# Mutating a minibinder against a WXG100 protein

The binder covers a largely helical surface of a WXG100 family type VII secretion target from an unclassified Nocardioides. Charged residues lie toward one end of this surface, and aliphatic and aromatic side chains line much of the rest. All structures and binding outcomes here are computed, and none has been tested by experiment.

Target sequence: MNIRIDPARITSGADAIASRAADMAVRRLAIERSVDSLLTGWRGDAAAAFEAQWQEWRADADRVIDGLAASTDALRCARDDLSSGDVSVGETQDRIRGRLG

Starting binder, 93 residues: DDDFFDDFGDEEEREFEISLYKGLLKALFEAALKDGDLSKEEKEEIQEMKKRLDNMSPEQISSLFKLLEENPDMSMKDTAFLIMRKIEKMANQ

Predicted complex (target, then binder):
């Protein structure tokens, strides 16, 4: 698993994934408003069953969004590891995010 | 210069949205089966509609969800039959 990937491309990829996770979160909220509107008019055991399925989907959607955020973090960590050393031997001068960033 | 990262979010975002719509449409049908006084034939029709949802295009799924949103004053059962009839019309075109 020795992949030589430009750290700037990793950064761009992580940023793109983060942007899509944010867009998905906005979409989830908009759809939640639509579901809430529908549920205002529905009653009884059938409505409760529908709401239960919505709640399960909402939990799954949140897991996907959180997973994308975790992937973003993992990519940034991998970039940092590559920049600090074992693979990018000649470019260590540029690791000044270590000024700390 | 389209690599994996450039395409990731567009397809994932649309799949996310369509997956939600499909799930909620299936939940509507399941709710109607649970609480409806349905004939055996009506139950079989609704079960078939649930299967058809898996093979419908994103545009068809979005159209069905929009129809659901546009009819908030109907009972859940009547809403399920409205959606079912729309699916049948789409299949027969």
């Amino acid at each position: 698993m020795n992949i030589r990937i430009d750290p700037a491309r990793i950064t761009s990829g992580a940023d793109a994934i983060a942007s899509r996770a944010a867009d998905m979160a906005v979409r989830r909220l908009a759809i939640e408003r639509s579901v809430d509107s529908l549920l205002t008019g529905w009653r009884g055991d059938a409505a409760a069953a529908f709401e239960a399925q919505w709640q399960e989907w909402r939990a799954d959607a949140d897991r996907v969004i959180d997973g994308l955020a975790a992937s973003t973090d993992a990519l940034r960590c991998a970039r940092d590891d590559l920049s600090s050393g074992d693979v990018s031997v000649g470019e260590t001068q540029d690791r000044i995010r270590g000024r700390l960033g | 210069d389209d690599d994996f990262f450039d395409d990731f979010g567009d397809e994932e975002e649309r799949e996310f949205e369509i997956s939600l719509y499909k799930g909620l449409l299936k939940a509507l049908f399941e709710a109607a089966l649970k609480d409806g006084d349905l004939s055996k034939e009506e139950k079989e029709e609704i079960q078939e509609m649930k299967k058809r949802l898996d093979n419908m295009s994103p545009e068809q799924i979005s159209s069905l969800f929009k129809l659901l949103e546009e009819n908030p004053d109907m009972s859940m059962k009547d809403t399920a039959f409205l959606i079912m009839r729309k699916i049948e019309k789409m299949a027969n075109q």

Each variant is compared with the parent sequence, the best design up to that point. Mutations always refer to the binder.

## 1. E13T

In the binder's first helix, E13 touches target M24 and forms a salt bridge with R20, but also lies near the like-charged D23. E13T is predicted to favor binding and enters the parent sequence. Threonine keeps the M24 contact, and relief from charge repulsion probably outweighs the lost salt bridge.

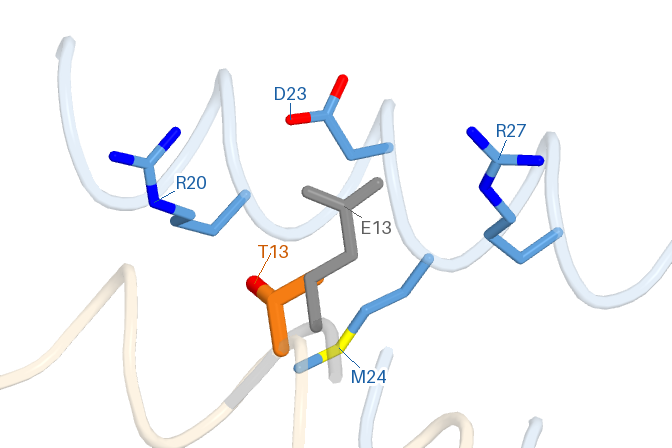
E13T beside target R20, D23, M24 and R27, with the old side chain gray, the new one orange and target residues blue. The close-ups each come from a single predicted structure, whose polar contacts are dashed; a bond that most other predictions lack is treated as absent in the text.

## 2. F65Y

F65, in the binder's third helix, rests against target I31. The F65Y form is predicted to grip about as tightly, so the parent stays. Tyrosine trades the I31 contact for a hydrogen bond to target S34, apparently an even exchange.

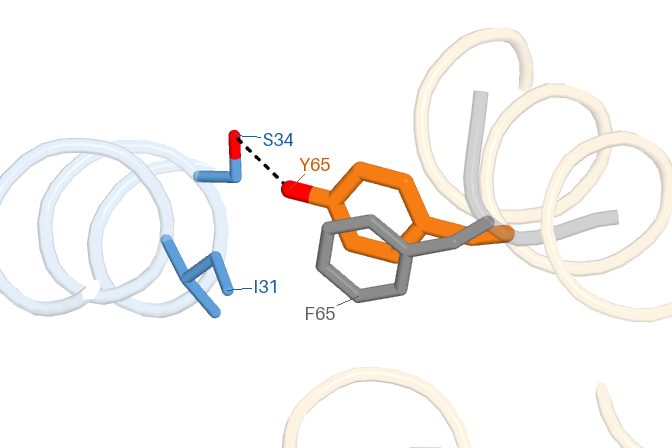
F65Y with target I31 and S34.

## 3. F5W, F65H, P72L

Binder F5 touches target G13 and I17, F65 meets target I31, and loop residue P72 grazes target S37 and L38. Together the mutations produce no net change in predicted binding and are dropped. L72 settles against target S34, S37 and L38, and H65 keeps I31. However, W5 loses I17 and binder E69 loses its hydrogen bond to S34, so gains and losses may cancel.

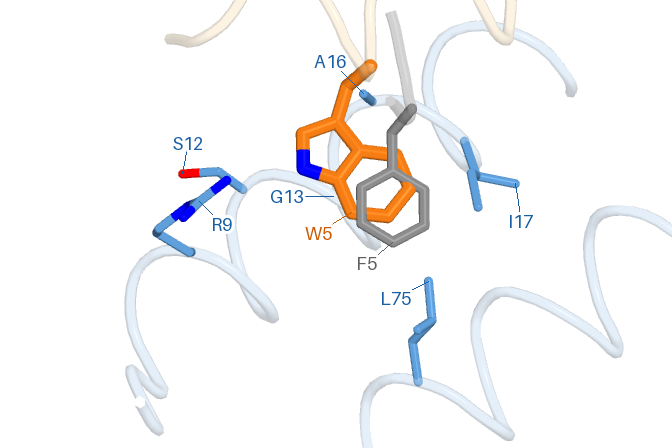
F5W near target G13, I17 and L75.

## 4. A27I, S75L

Binder A27, in the first helix, faces target F50, Q53 and W57, while loop residue S75 brushes target W42. Were the binder to take on both mutations, the predicted result would be a large loss of binding, so the parent stays. The model cannot place this variant reliably. Isoleucine may crowd the aromatic rings, though S75L could contribute.

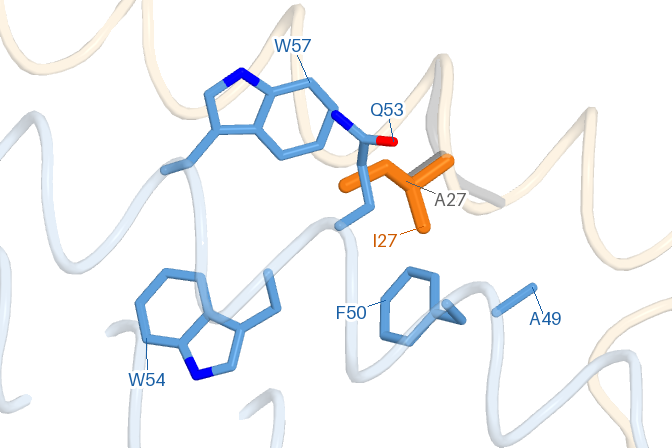
A27I, overlaid on the parent's pose, with target F50, Q53, W54 and W57.

## 5. F16Y, A27F

Binder F16 lies against target M24, A61, V64 and I65, and A27 against target F50, Q53 and W57. The pair is predicted to strongly disfavor binding and is discarded. No dependable pose emerges. Excess bulk at 27 is again plausible, as is a hydroxyl ill suited to the nonpolar patch around 16.

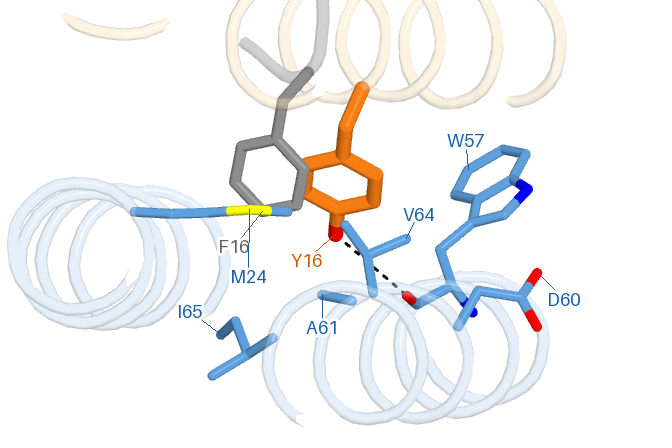
F16Y with target M24, A61, V64 and I65.

## 6. K34Y, E69L, M76I

Binder K34 touches target A49, E69 hydrogen-bonds to target S34, and M76, in the fourth helix, meets target W42 and A46. The triple mutant is predicted to grip more tightly and becomes the parent. Y34 adds target A46, L69 lies against target S34 and L38, and I76 adds target A47. Broader nonpolar coverage probably helps, but no single mutation can be credited.

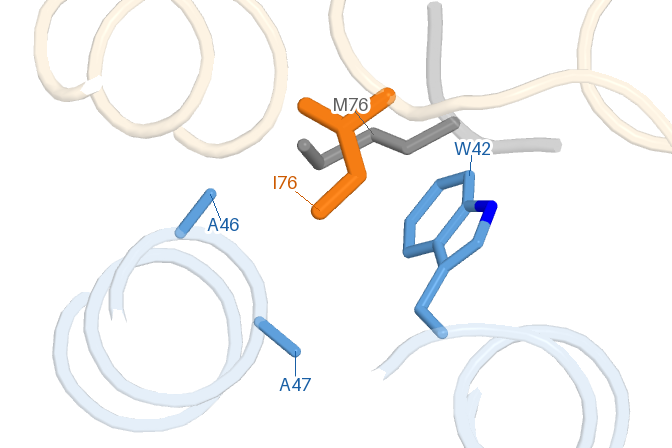
M76I with target W42, A46 and A47.

## 7. A31I, L69V

Binder A31 sits against target A46 and F50, and L69 against target S34 and L38. Introduced into the parent, the mutations produce a large predicted loss in binding and are not kept. The binder's placement becomes uncertain. Isoleucine may overfill a tight space, or valine may fall short of L38.

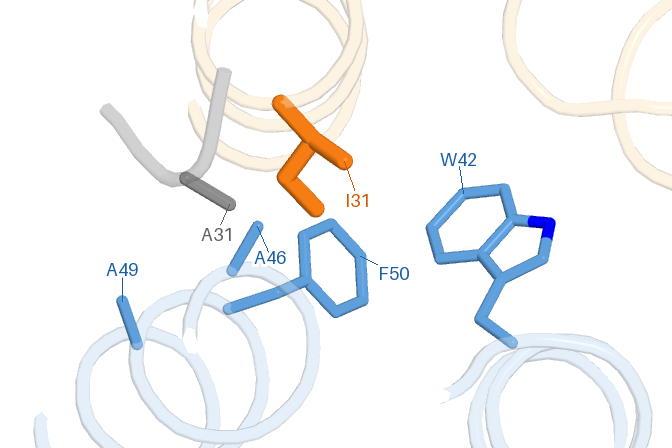
A31I with target W42, A46, A49 and F50.

## 8. F65Y

In the current parent, binder F65 only skims target S34. With F65Y the predicted result is an improvement in binding, and it is carried forward. Tyrosine again hydrogen-bonds to S34. Unlike in variant 2, it sacrifices no I31 contact, and binder E69 is no longer there to bond to that serine. Either difference may explain why the same mutation now helps.

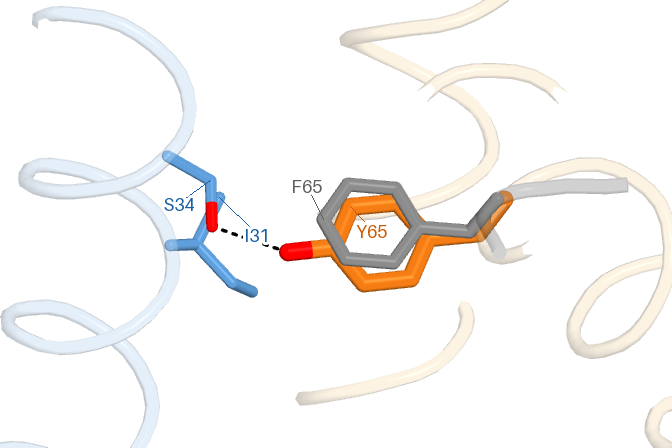
F65Y in the updated parent, with target I31 and S34.

## 9. G9K, L28F

In the binder's first helix, G9 lies just within reach of target R20, and L28 touches target W42. These mutations strongly disfavor binding in the prediction, and the parent stays. K9 hydrogen-bonds to target S19, and F28 reaches both W42 and F50. These added contacts do not explain the loss.

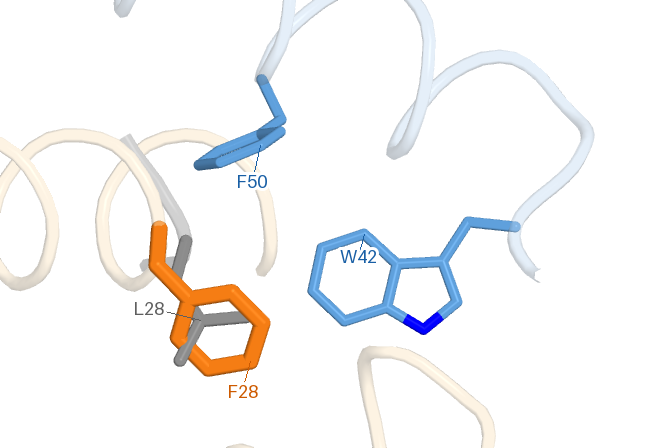
L28F with target W42 and F50.

## 10. L68F

Binder L68, in the third helix, leans on target L38. The L68F form is predicted to grip far less tightly and is set aside. It has no trustworthy pose, suggesting that a rigid ring does not fit where leucine does.

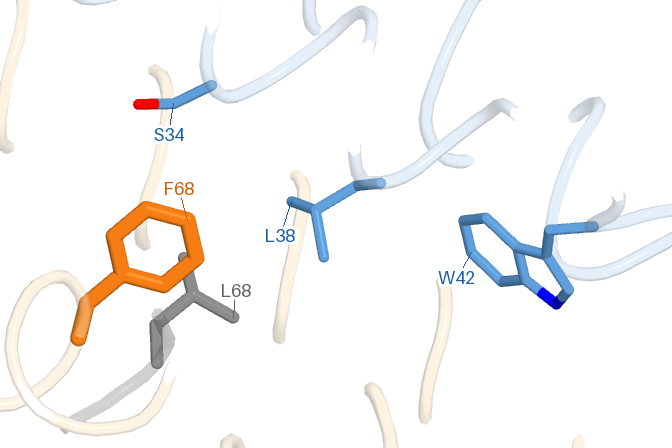
L68F with target S34, L38 and W42.

## 11. F8L, L28K, Y65L

Binder F8 touches target R20, L28 touches target W42, and Y65 hydrogen-bonds to target S34. Together the mutations produce a steep loss in predicted binding and are dropped. The docking is unresolved. A charge beside the target's aromatic rings is a likely liability, although the other mutations are not ruled out.

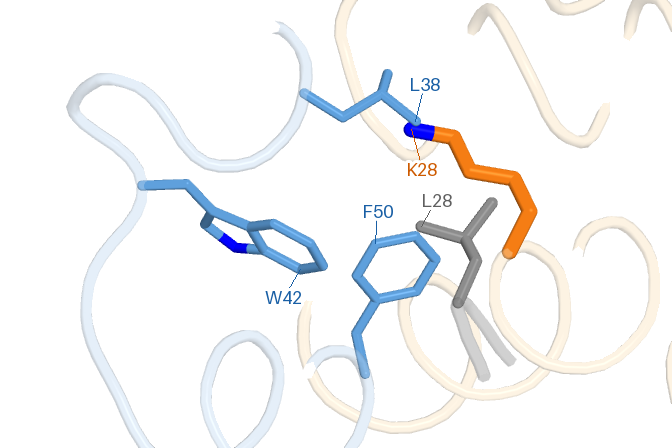
L28K with target L38, W42 and F50.

## 12. D3S, T13S

Binder D3, in a loop, has no lasting target contact, while T13 rests against target D23 and R27. Adopting both mutations would bring a predicted loss of binding, so the parent stays. S3 remains uninvolved, and S13 only brushes its target neighbors. Threonine's methyl group probably supplies useful packing.

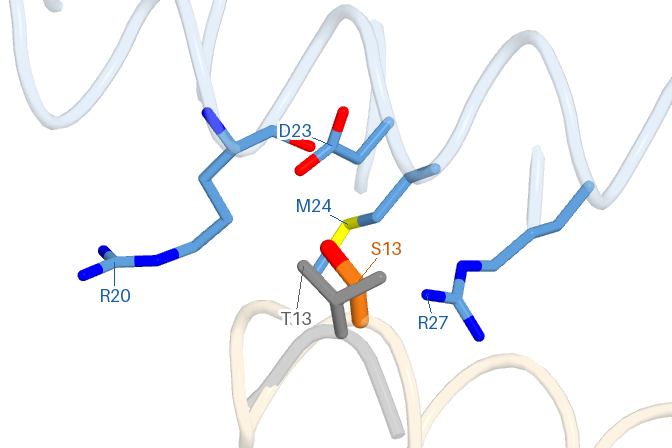
T13S with target R20, D23, M24 and R27.

## 13. L28P

Binder L28 contacts target W42 from within the first helix. L28P is predicted to strongly disfavor binding and is not kept. No convincing complex is obtained. Proline lacks a backbone NH and likely distorts this helix, besides removing the leucine side chain.

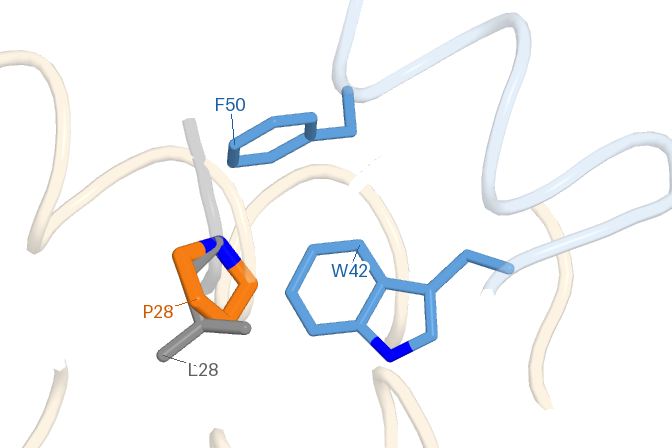
L28P, overlaid on the parent's pose, with target W42 and F50.

## 14. F16V

Binder F16 spans target M24, R28, A61, V64 and I65. The F16V form is predicted to grip much less tightly, so the parent stays. Valine loses R28 and I65, and the pose shifts. The ring appears to anchor the helix by filling this broad patch.

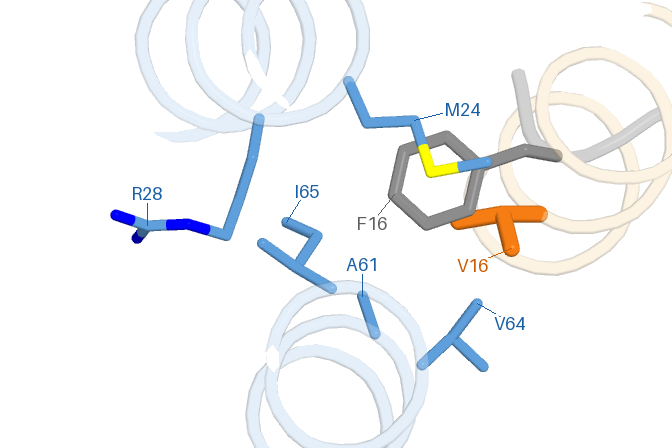
F16V with target M24, R28, A61, V64 and I65.

## 15. L24V

Binder L24, in the first helix, nestles among target V35, F50 and W54. Introduced into the parent, L24V produces a predicted gain in binding and is retained. Valine keeps the same partners, while binder Y65 exchanges its hydrogen bond to target S34 for contact with I31. The smaller side chain may let the helix seat better, though the contacts leave the cause unclear.

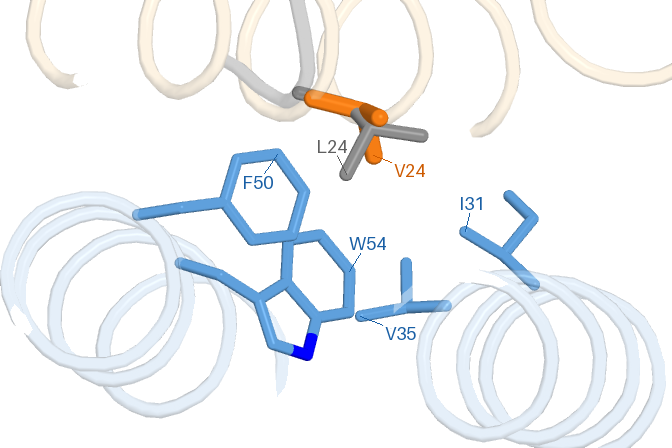
L24V with target I31, V35, F50 and W54.

## 16. A27S, E30V

Binder A27 touches target F50 and Q53, and E30, a helical turn away, also meets Q53. With both mutations, the predicted result is improved binding, and the variant becomes the parent. S27 keeps its neighbors, adds target W54 and hydrogen-bonds to that residue's backbone. V30 keeps Q53. A small polar side chain plausibly suits this tight site, but its effect cannot be separated from that of E30V.

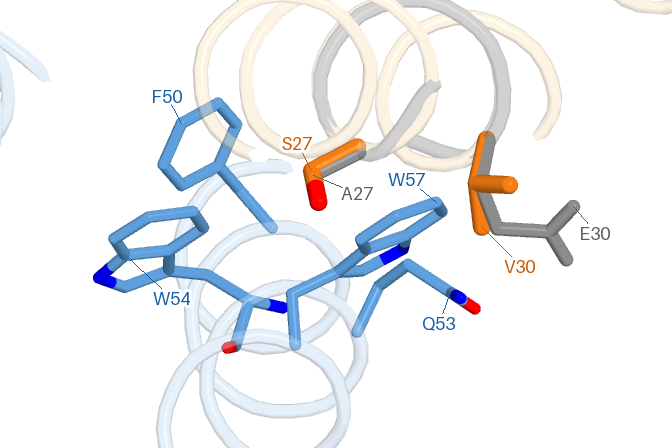
A27S and E30V with target F50, Q53, W54 and W57.

## 17. E12W, F16A

Binder E12 forms a salt bridge with target R20, and F16 covers target M24, R28, A61, V64 and I65. The pair is predicted to strongly disfavor binding and is discarded. W12 touches target R20, M24, V64 and L68 but cannot form the salt bridge, and A16 keeps only M24. As variant 14 suggests, losing the ring at 16 is probably costly.

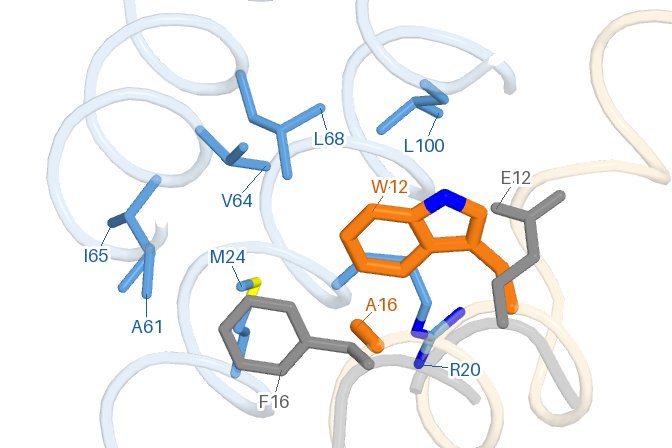
E12W and F16A with target R20, M24, A61, V64, I65 and L68.

## What the predictions favor

Variant 16 is the best design, with a confidently modelled interface and far better predicted binding than the start. It carries E13T, L24V, A27S, E30V, K34Y, F65Y, E69L and M76I.

Final sequence: DDDFFDDFGDEETREFEISLYKGVLKSLFVAALYDGDLSKEEKEEIQEMKKRLDNMSPEQISSLYKLLLENPDMSIKDTAFLIMRKIEKMANQ

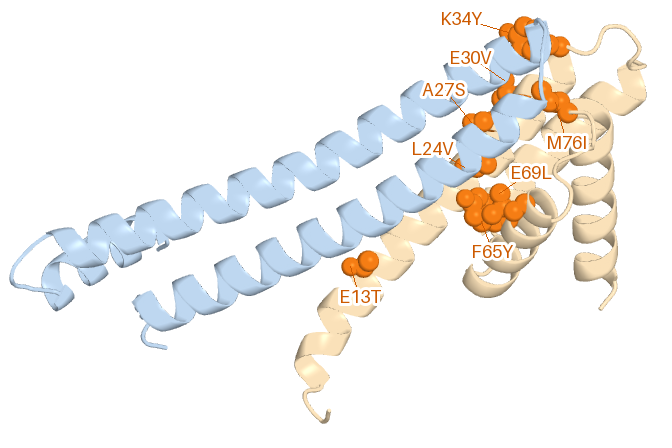
The final complex, with the target pale blue, the binder pale orange and side chains that differ from the start as orange spheres.

The binder's first helix carries most of the interface. The predictions favor phenylalanine at 16 over the target's M24, A61, V64 and I65 patch, with leucine at 20 beside target I31 and W54. Along the target's W42, F50 and W54 rings, they favor modest binder side chains: valine at 24, serine or alanine at 27, leucine at 28 and alanine at 31.

At the charged end, binder E12 and E17 pair with target R20 and R27, while neutral threonine at 13 suits the spot beside target D23. Elsewhere, the best design covers target L38 with leucines at 68 and 69, and the target's W42 to A49 stretch with Y34 and I76. The backbone of binder M74 hydrogen-bonds to W42, and the value of tyrosine at 65 appears to depend on its neighbors.

The predictions argue against shrinking binder F16, placing proline at 28 or putting phenylalanine at 68. Bulk at 27 or 31, and a ring or charge at 28, also look unfavorable, though these were tried only alongside other mutations.